# Editing a minibinder against a hemerythrin-like protein

A tryptophan, the only one in the target, lies at one end of a largely helical binding site lined with leucines, alanines and polar side chains. The target is a hemerythrin-like domain-containing protein from Bacterioplanes sanyensis.

Target sequence: MEYNECPVLDSEAVNREHDELVRLVNQAEYEAFMGRPARRQLLQLQHYMQQHFQQENSALTALSLPLAEQHQSDHQRLLALVERAYNSGDLDEMLEILTDQLPDAIVQHIDRFDRQAVNWLKRHQHSAA

Starting binder, 68 residues: SNDDGERFIRALEEIAQRFQNGEISPEEAKRAVEEAADEARKKDPSISAYPYLLAEYILQKIKAAEDQ

This is the structural model for those sequences.
């Protein structure tokens, strides 16, 4: 997954978080590409996502953002892909998840949900919204 | 850790509620938000970005109320 596939948002903290997510996906993908099960790398990815999504979900609730429930549900969709890759007994399936399905889902999540959240906050930051 | 992020979120919500209830001034509320964010970052640099977005949002609400 290329770092430039992630949209750049008007929040350095959110962009750094997306860069770390890409790094974790890529280390798991590299192991899978080399024909290895990537179990440690997938656990690291899962733990990062679980920790960050839990805090994000709490903050989304506190913010009462539009689409907060859909945003939280989409976190579950991303986690389900990682769990499927981890539980797969098929390296080809794991590789397809890590090279295609998960990267596409991450980009869609950022474009639809993270961009909306950051833009909504920036509009209210200027009080002209 | 998750505990640190959740504790930070709760601190921010408490500050916002005390400000809305008139219990602290805009200046006190802004300082409290900034201090909570500084403490959270020093204690646990792994906290997610979104609690900090919440902090920014609360600061903007305080500043907007100050201008009225």
């Amino acid at each position: 997954m290329e770092y430039n596939e992630c949209p750049v948002l008007d929040s350095e903290a959110v962009n750094r978080e997306h860069d770390e997510l890409v790094r974790l996906v890529n280390q798991a993908e590299y192991e899978a590409f080399m024909g290895r099960p990537a179990r440690r790398q997938l656990l690291q990815l899962q733990h990062y996502m679980q920790q960050h999504f839990q805090q994000e979900n709490s903050a989304l609730t506190a913010l009462s953002l539009p689409l907060a429930e859909q945003h939280q549900s989409d976190h579950q969709r991303l986690l389900a892909l990682v769990e499927r890759a981890y539980n797969s007994g098929d390296l080809d399936e794991m590789l397809e998840i890590l090279t295609d399905q998960l990267p596409d889902a991450i980009v869609q999540h950022i474009d639809r949900f993270d961009r909306q959240a950051v833009n909504w906050l920036k509009r209210h930051q200027h009080s002209a919204a | 850790s998750n505990d640190d992020g959740e504790r930070f979120i709760r601190a921010l919500e408490e500050i916002a509620q005390r400000f809305q209830n008139g219990e602290i001034s805009p200046e006190e509320a802004k300082r409290a938000v900034e201090e909570a964010a500084d403490e959270a970052r020093k204690k646990d640099p792994s906290i997610s970005a979104y609690p900090y977005l919440l902090a920014e949002y609360i600061l903007q609400k305080i500043k907007a109320a100050e201008d009225q």

Every structure and change in binding here is computed, not measured.

## G5D

Binder G5, in the first helix, only grazes target Q55. If it became aspartate, would binding suffer?

Yes, predicted binding suffers greatly, and the mutant has no reliable placement. The spot may be too tight for a charged side chain.

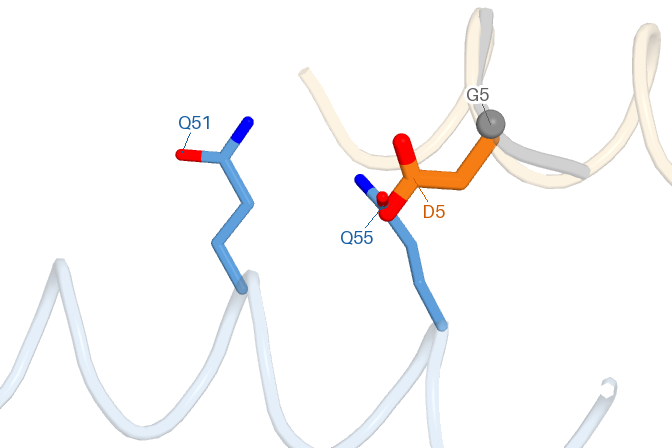
G5D laid onto the earlier pose near target Q51 and Q55, with the old side chain gray, the new one orange and target residues blue. In every panel, a dashed line is a polar contact in that particular model; the discussion ignores those that don't recur across predictions.

## P51L

Binder P51, in the third helix, brushes target Q55 and A59. What happens when it becomes leucine?

Predicted binding deteriorates. Leucine rests against Q55, but the binder's first helix loses contacts with target S58, A59 and A62. The larger side chain may nudge that helix away.

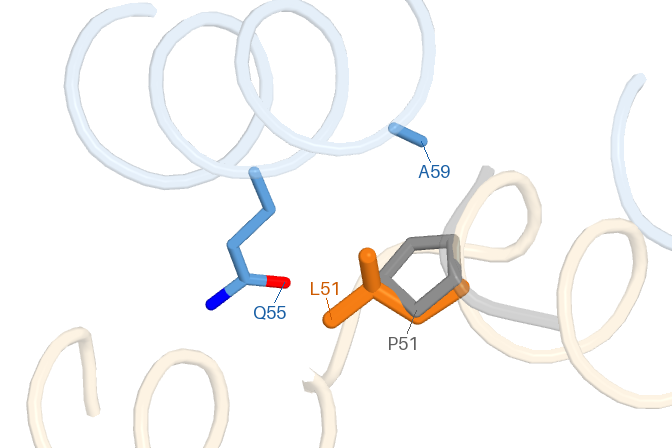
P51L beside target Q55 and A59.

## E13I

Binder E13, in the first helix, leans on target A62. Is isoleucine likely to make the binder stickier?

No, it is predicted to be about unchanged. Isoleucine also touches A62, while binder S46 loses a backbone hydrogen bond to target H52. Extra hydrophobicity seems to buy little here.

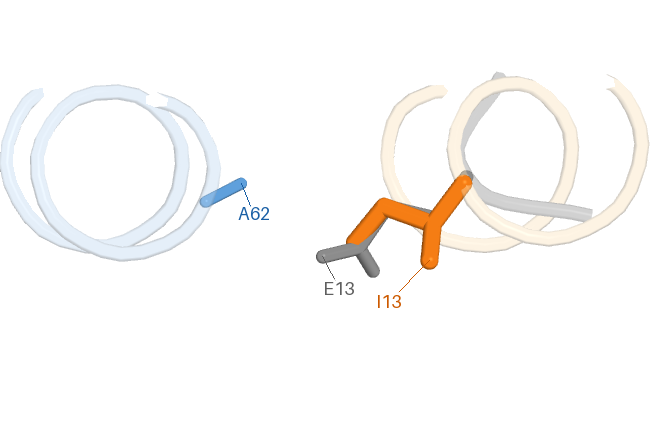
E13I beside target A62.

## Y50T

Binder Y50, in the third helix, nestles among target E56, L60, H71 and A117 and hydrogen-bonds to D114. Does binding rise with threonine?

No, it is predicted to fall steeply, with no dependable pose. Threonine is probably too short to fill the pocket or reach D114.

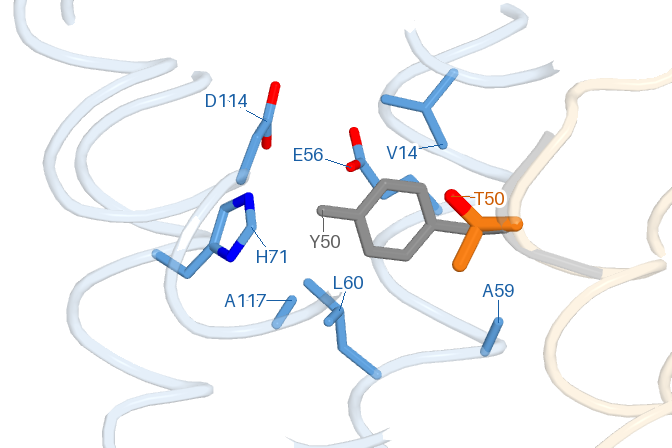
Y50T among target V14, E56, A59, L60, H71, D114 and A117.

## A16S/Q60A

Binder A16, in the first helix, has no lasting target contact, while Q60, in the third, touches target Q125. What happens to binding in this mutant?

Predicted binding goes up, making this the running best. S16 makes no lasting contact either, and A60 still touches Q125. The contacts do not explain the gain, and neither edit can be credited alone.

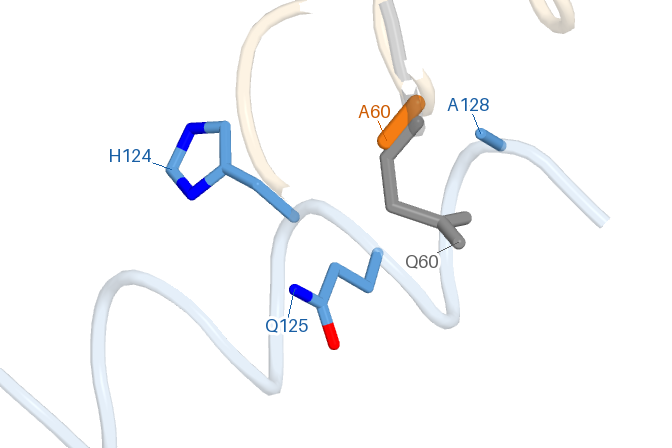
Q60A near target H124, Q125 and A128.

## L53E/L54F

In the third helix, binder L53 touches target L121, and L54 touches A62 and L63. If both edits were made, would binding suffer?

Yes, the prediction worsens. E53 trades L121 for a hydrogen bond to target S11 and a salt bridge with K122, while F54 keeps the old contacts. Binder Y50 loses target H71, and binder E56 loses its own salt bridge to K122. The new polar bonds may not repay these losses, though either edit could be responsible.

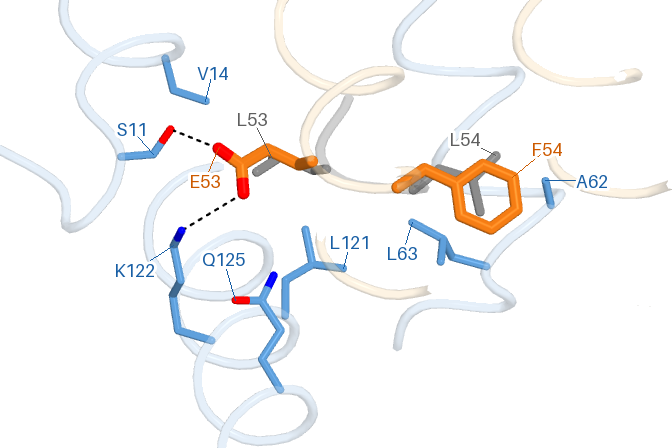
L53E/L54F among target S11, V14, A62, L63, L121, K122 and Q125.

## L53I

What happens when binder L53, lying against target L121, becomes its isomer isoleucine?

Predicted binding deteriorates. I53 still meets L121, but the salt bridge from binder E56 to target K122 disappears. Shape seems to matter: branching close to the backbone may suit this helix less well.

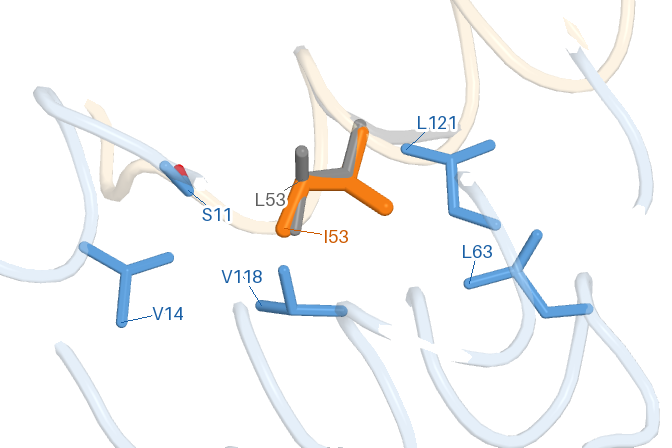
L53I among target S11, V14, L63, V118 and L121.

## A49L/A64G

Binder A49 sits against target A13 and V14, its backbone hydrogen-bonded to E17. Farther along the third helix, A64 touches target A128. Are these edits likely to make the binder stickier?

No, it is predicted to be far less sticky, without a settled pose. Leucine may overfill a snug space, and glycine may loosen the helix, but the two effects cannot be separated.

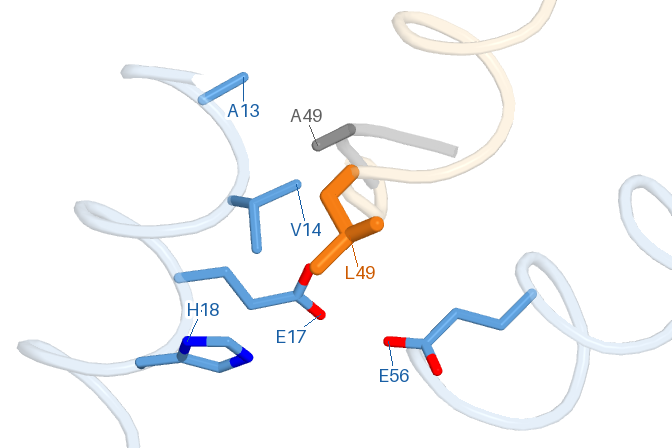
A49L near target A13, V14, E17, H18 and E56.

## L54E/E56P

Binder L54 covers target A62 and L63, while binder E56 forms a salt bridge with K122 and a hydrogen bond to Q125. Does binding rise after these edits?

No, predicted binding falls sharply, and no trustworthy complex emerges. Glutamate puts charge on a nonpolar patch, and proline interrupts a helix's backbone hydrogen bonds. Either could be enough.

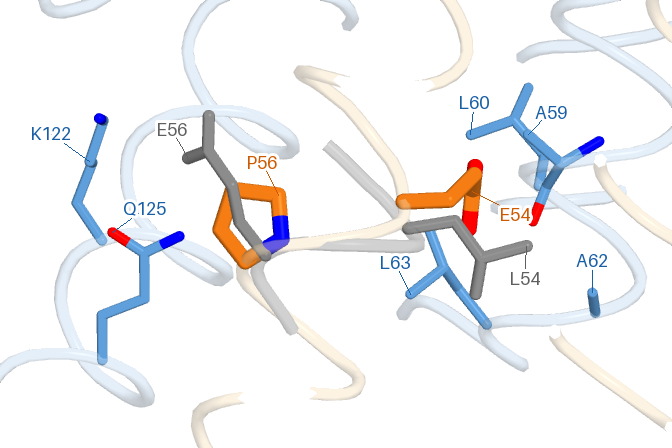
L54E/E56P laid onto the earlier pose near target A59, L60, A62, L63, K122 and Q125.

## Y57V/A60S

In the third helix, binder Y57 spans target L63, W120, L121 and H124, and A60 touches Q125. What happens to binding in this mutant?

It is predicted to go down. Valine retains only L63 and L121, while serine adds hydrogen bonds to the backbone of H124 and Q125. Binder Y50 also loses H71, and binder E56 loses K122. Giving up the broad aromatic ring is a plausible cause, though it is not tested alone.

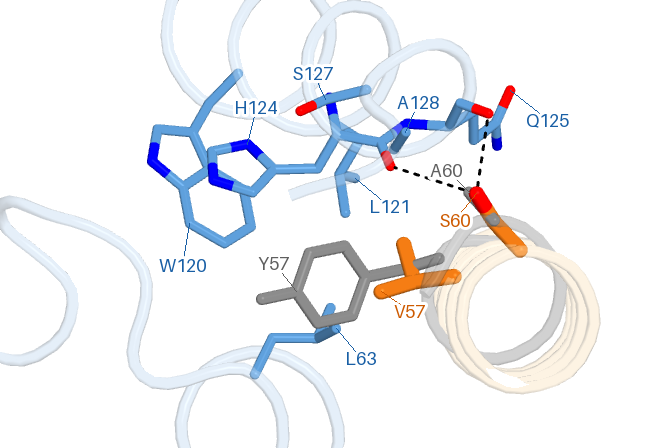
Y57V/A60S near target L63, W120, L121, H124, Q125, S127 and A128.

## S48I

Binder S48, in the loop before the third helix, hydrogen-bonds to target E17, touches H52 and Q55, and bonds to Q55 through its backbone. If it became isoleucine, would binding suffer?

No, predicted binding improves, and the mutant becomes the running best. I48 gives up the E17 bond but keeps the rest. Binder Y50 gains target A59 and binder A60 gains H124, although the bonds from binder S1 to Q55 and binder E56 to K122 vanish. Nonpolar bulk may seat this loop better than a hydroxyl does.

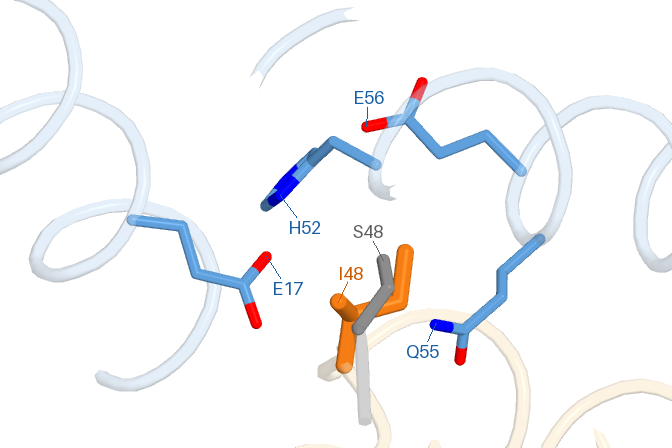
S48I among target E17, H52, Q55 and E56.

## S46T

Binder S46, in the same loop, now only skims target Q55. What happens when it becomes threonine?

Predicted binding stays about level. Threonine is just as marginal a contact, so its extra methyl group presumably finds little to touch.

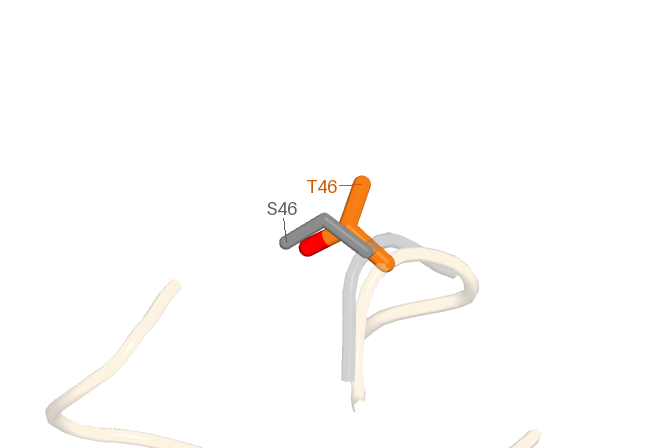
S46T, with no target residue close enough to be drawn.

## Y50R

Binder Y50 now contacts target V14 and A59 as well as E56, L60, H71, A117 and D114. Is arginine likely to make the binder stickier?

No, it is predicted to be much less sticky, with no convincing pose. Despite the acidic neighbors, a flexible, charged chain seems a poor substitute for the ring in this partly hydrophobic pocket.

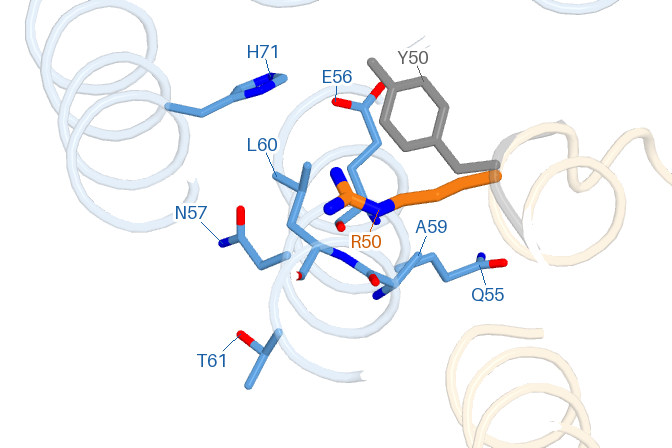
Y50R laid onto the earlier pose near target Q55, E56, N57, A59, L60, T61 and H71.

## E13K

Binder E13 still leans on target A62. Does binding rise when lysine reverses its charge?

Yes, predicted binding rises, giving a new running best. Lysine also touches only A62, so contacts do not explain the gain. Because neutral isoleucine made little difference earlier, positive charge may be what helps against this acidic target.

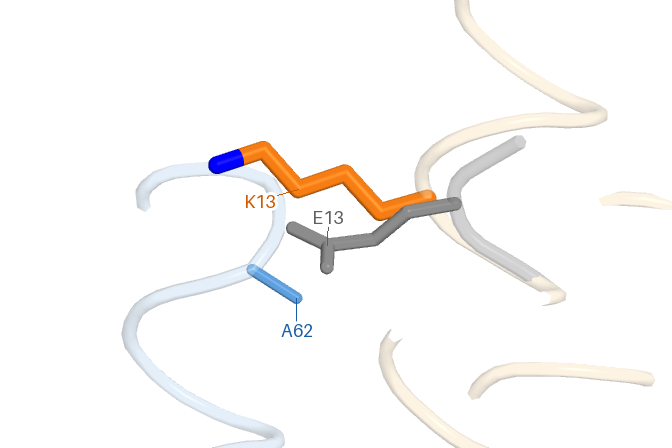
E13K beside target A62.

## Y50Q/L53A

Binder Y50 fills the pocket by target D114, and L53 lies against L121. What happens to binding in this mutant?

Predicted binding goes far down, and the pose becomes uncertain. Both edits remove hydrophobic surface. Their shares are unknown, but the result agrees with the other replacements at both positions.

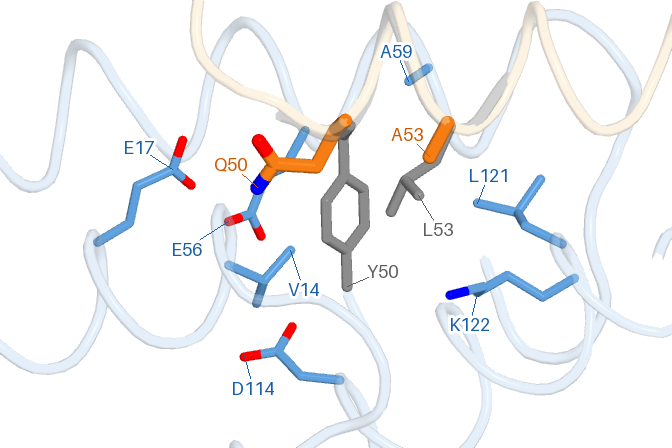
Y50Q/L53A laid onto the earlier pose near target V14, E17, E56, A59, D114, L121 and K122.

## I48S

Binder I48 rests on target H52 and Q55, with a backbone bond to Q55. If serine returned, would binding suffer?

Yes, predicted binding suffers greatly. Serine keeps those contacts and regains the E17 hydrogen bond, but binder Y50 loses target V14 and A59, and L54 shifts from A59 to A62. This supports the idea that isoleucine helps seat the neighboring helix.

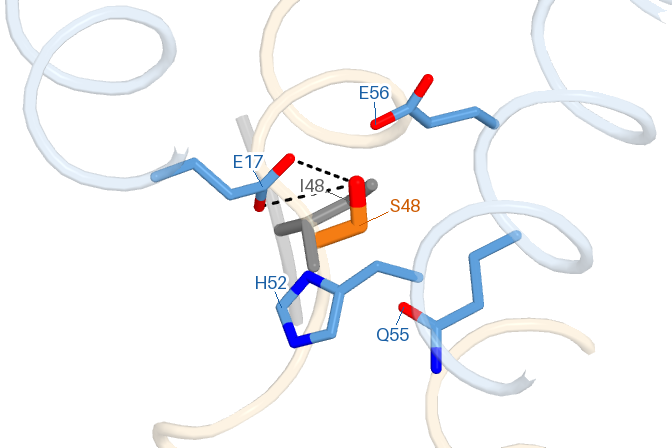
I48S among target E17, H52, Q55 and E56.

## What this target wants

The overall best design carries E13K/A16S/S48I/Q60A. It is predicted to bind far better than the start, with a confidently modelled interface.

Final binder: SNDDGERFIRALKEISQRFQNGEISPEEAKRAVEEAADEARKKDPSIIAYPYLLAEYILAKIKAAEDQ

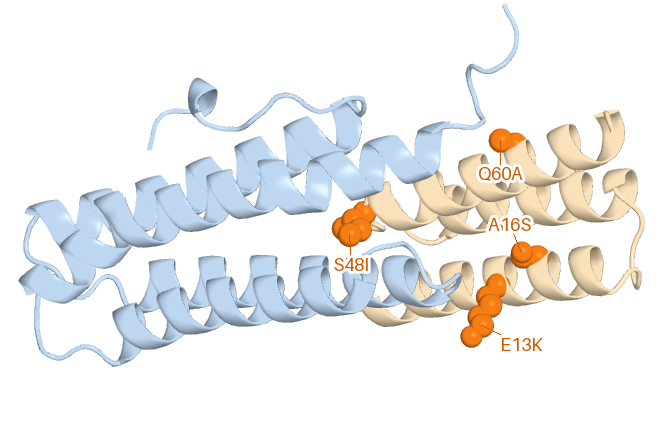
The final complex, with the target pale blue, the binder pale orange and side chains that differ from the start as orange spheres.

The predictions favor an interface built around the binder's third helix and the loop before it. They favor tyrosine at 50, filling the pocket and bonding to target D114, and isoleucine at 48 against target H52 and Q55. Leucine suits 53, beside target L121, and proline suits 51. Less certainly, because these changed only in pairs, they favor a small residue at 49, leucine at 54 by target L63, a broad aromatic at 57 by target W120, and S16 together with A60.

On the binder's first helix, N2, E6 and I9 contact the target between Q51 and A59, and the predictions prefer lysine at 13 and glycine at 5. They argue against crowding close-set positions, charging the hydrophobic patch, putting helix breakers within the third helix, and trading nonpolar packing for extra polar bonds.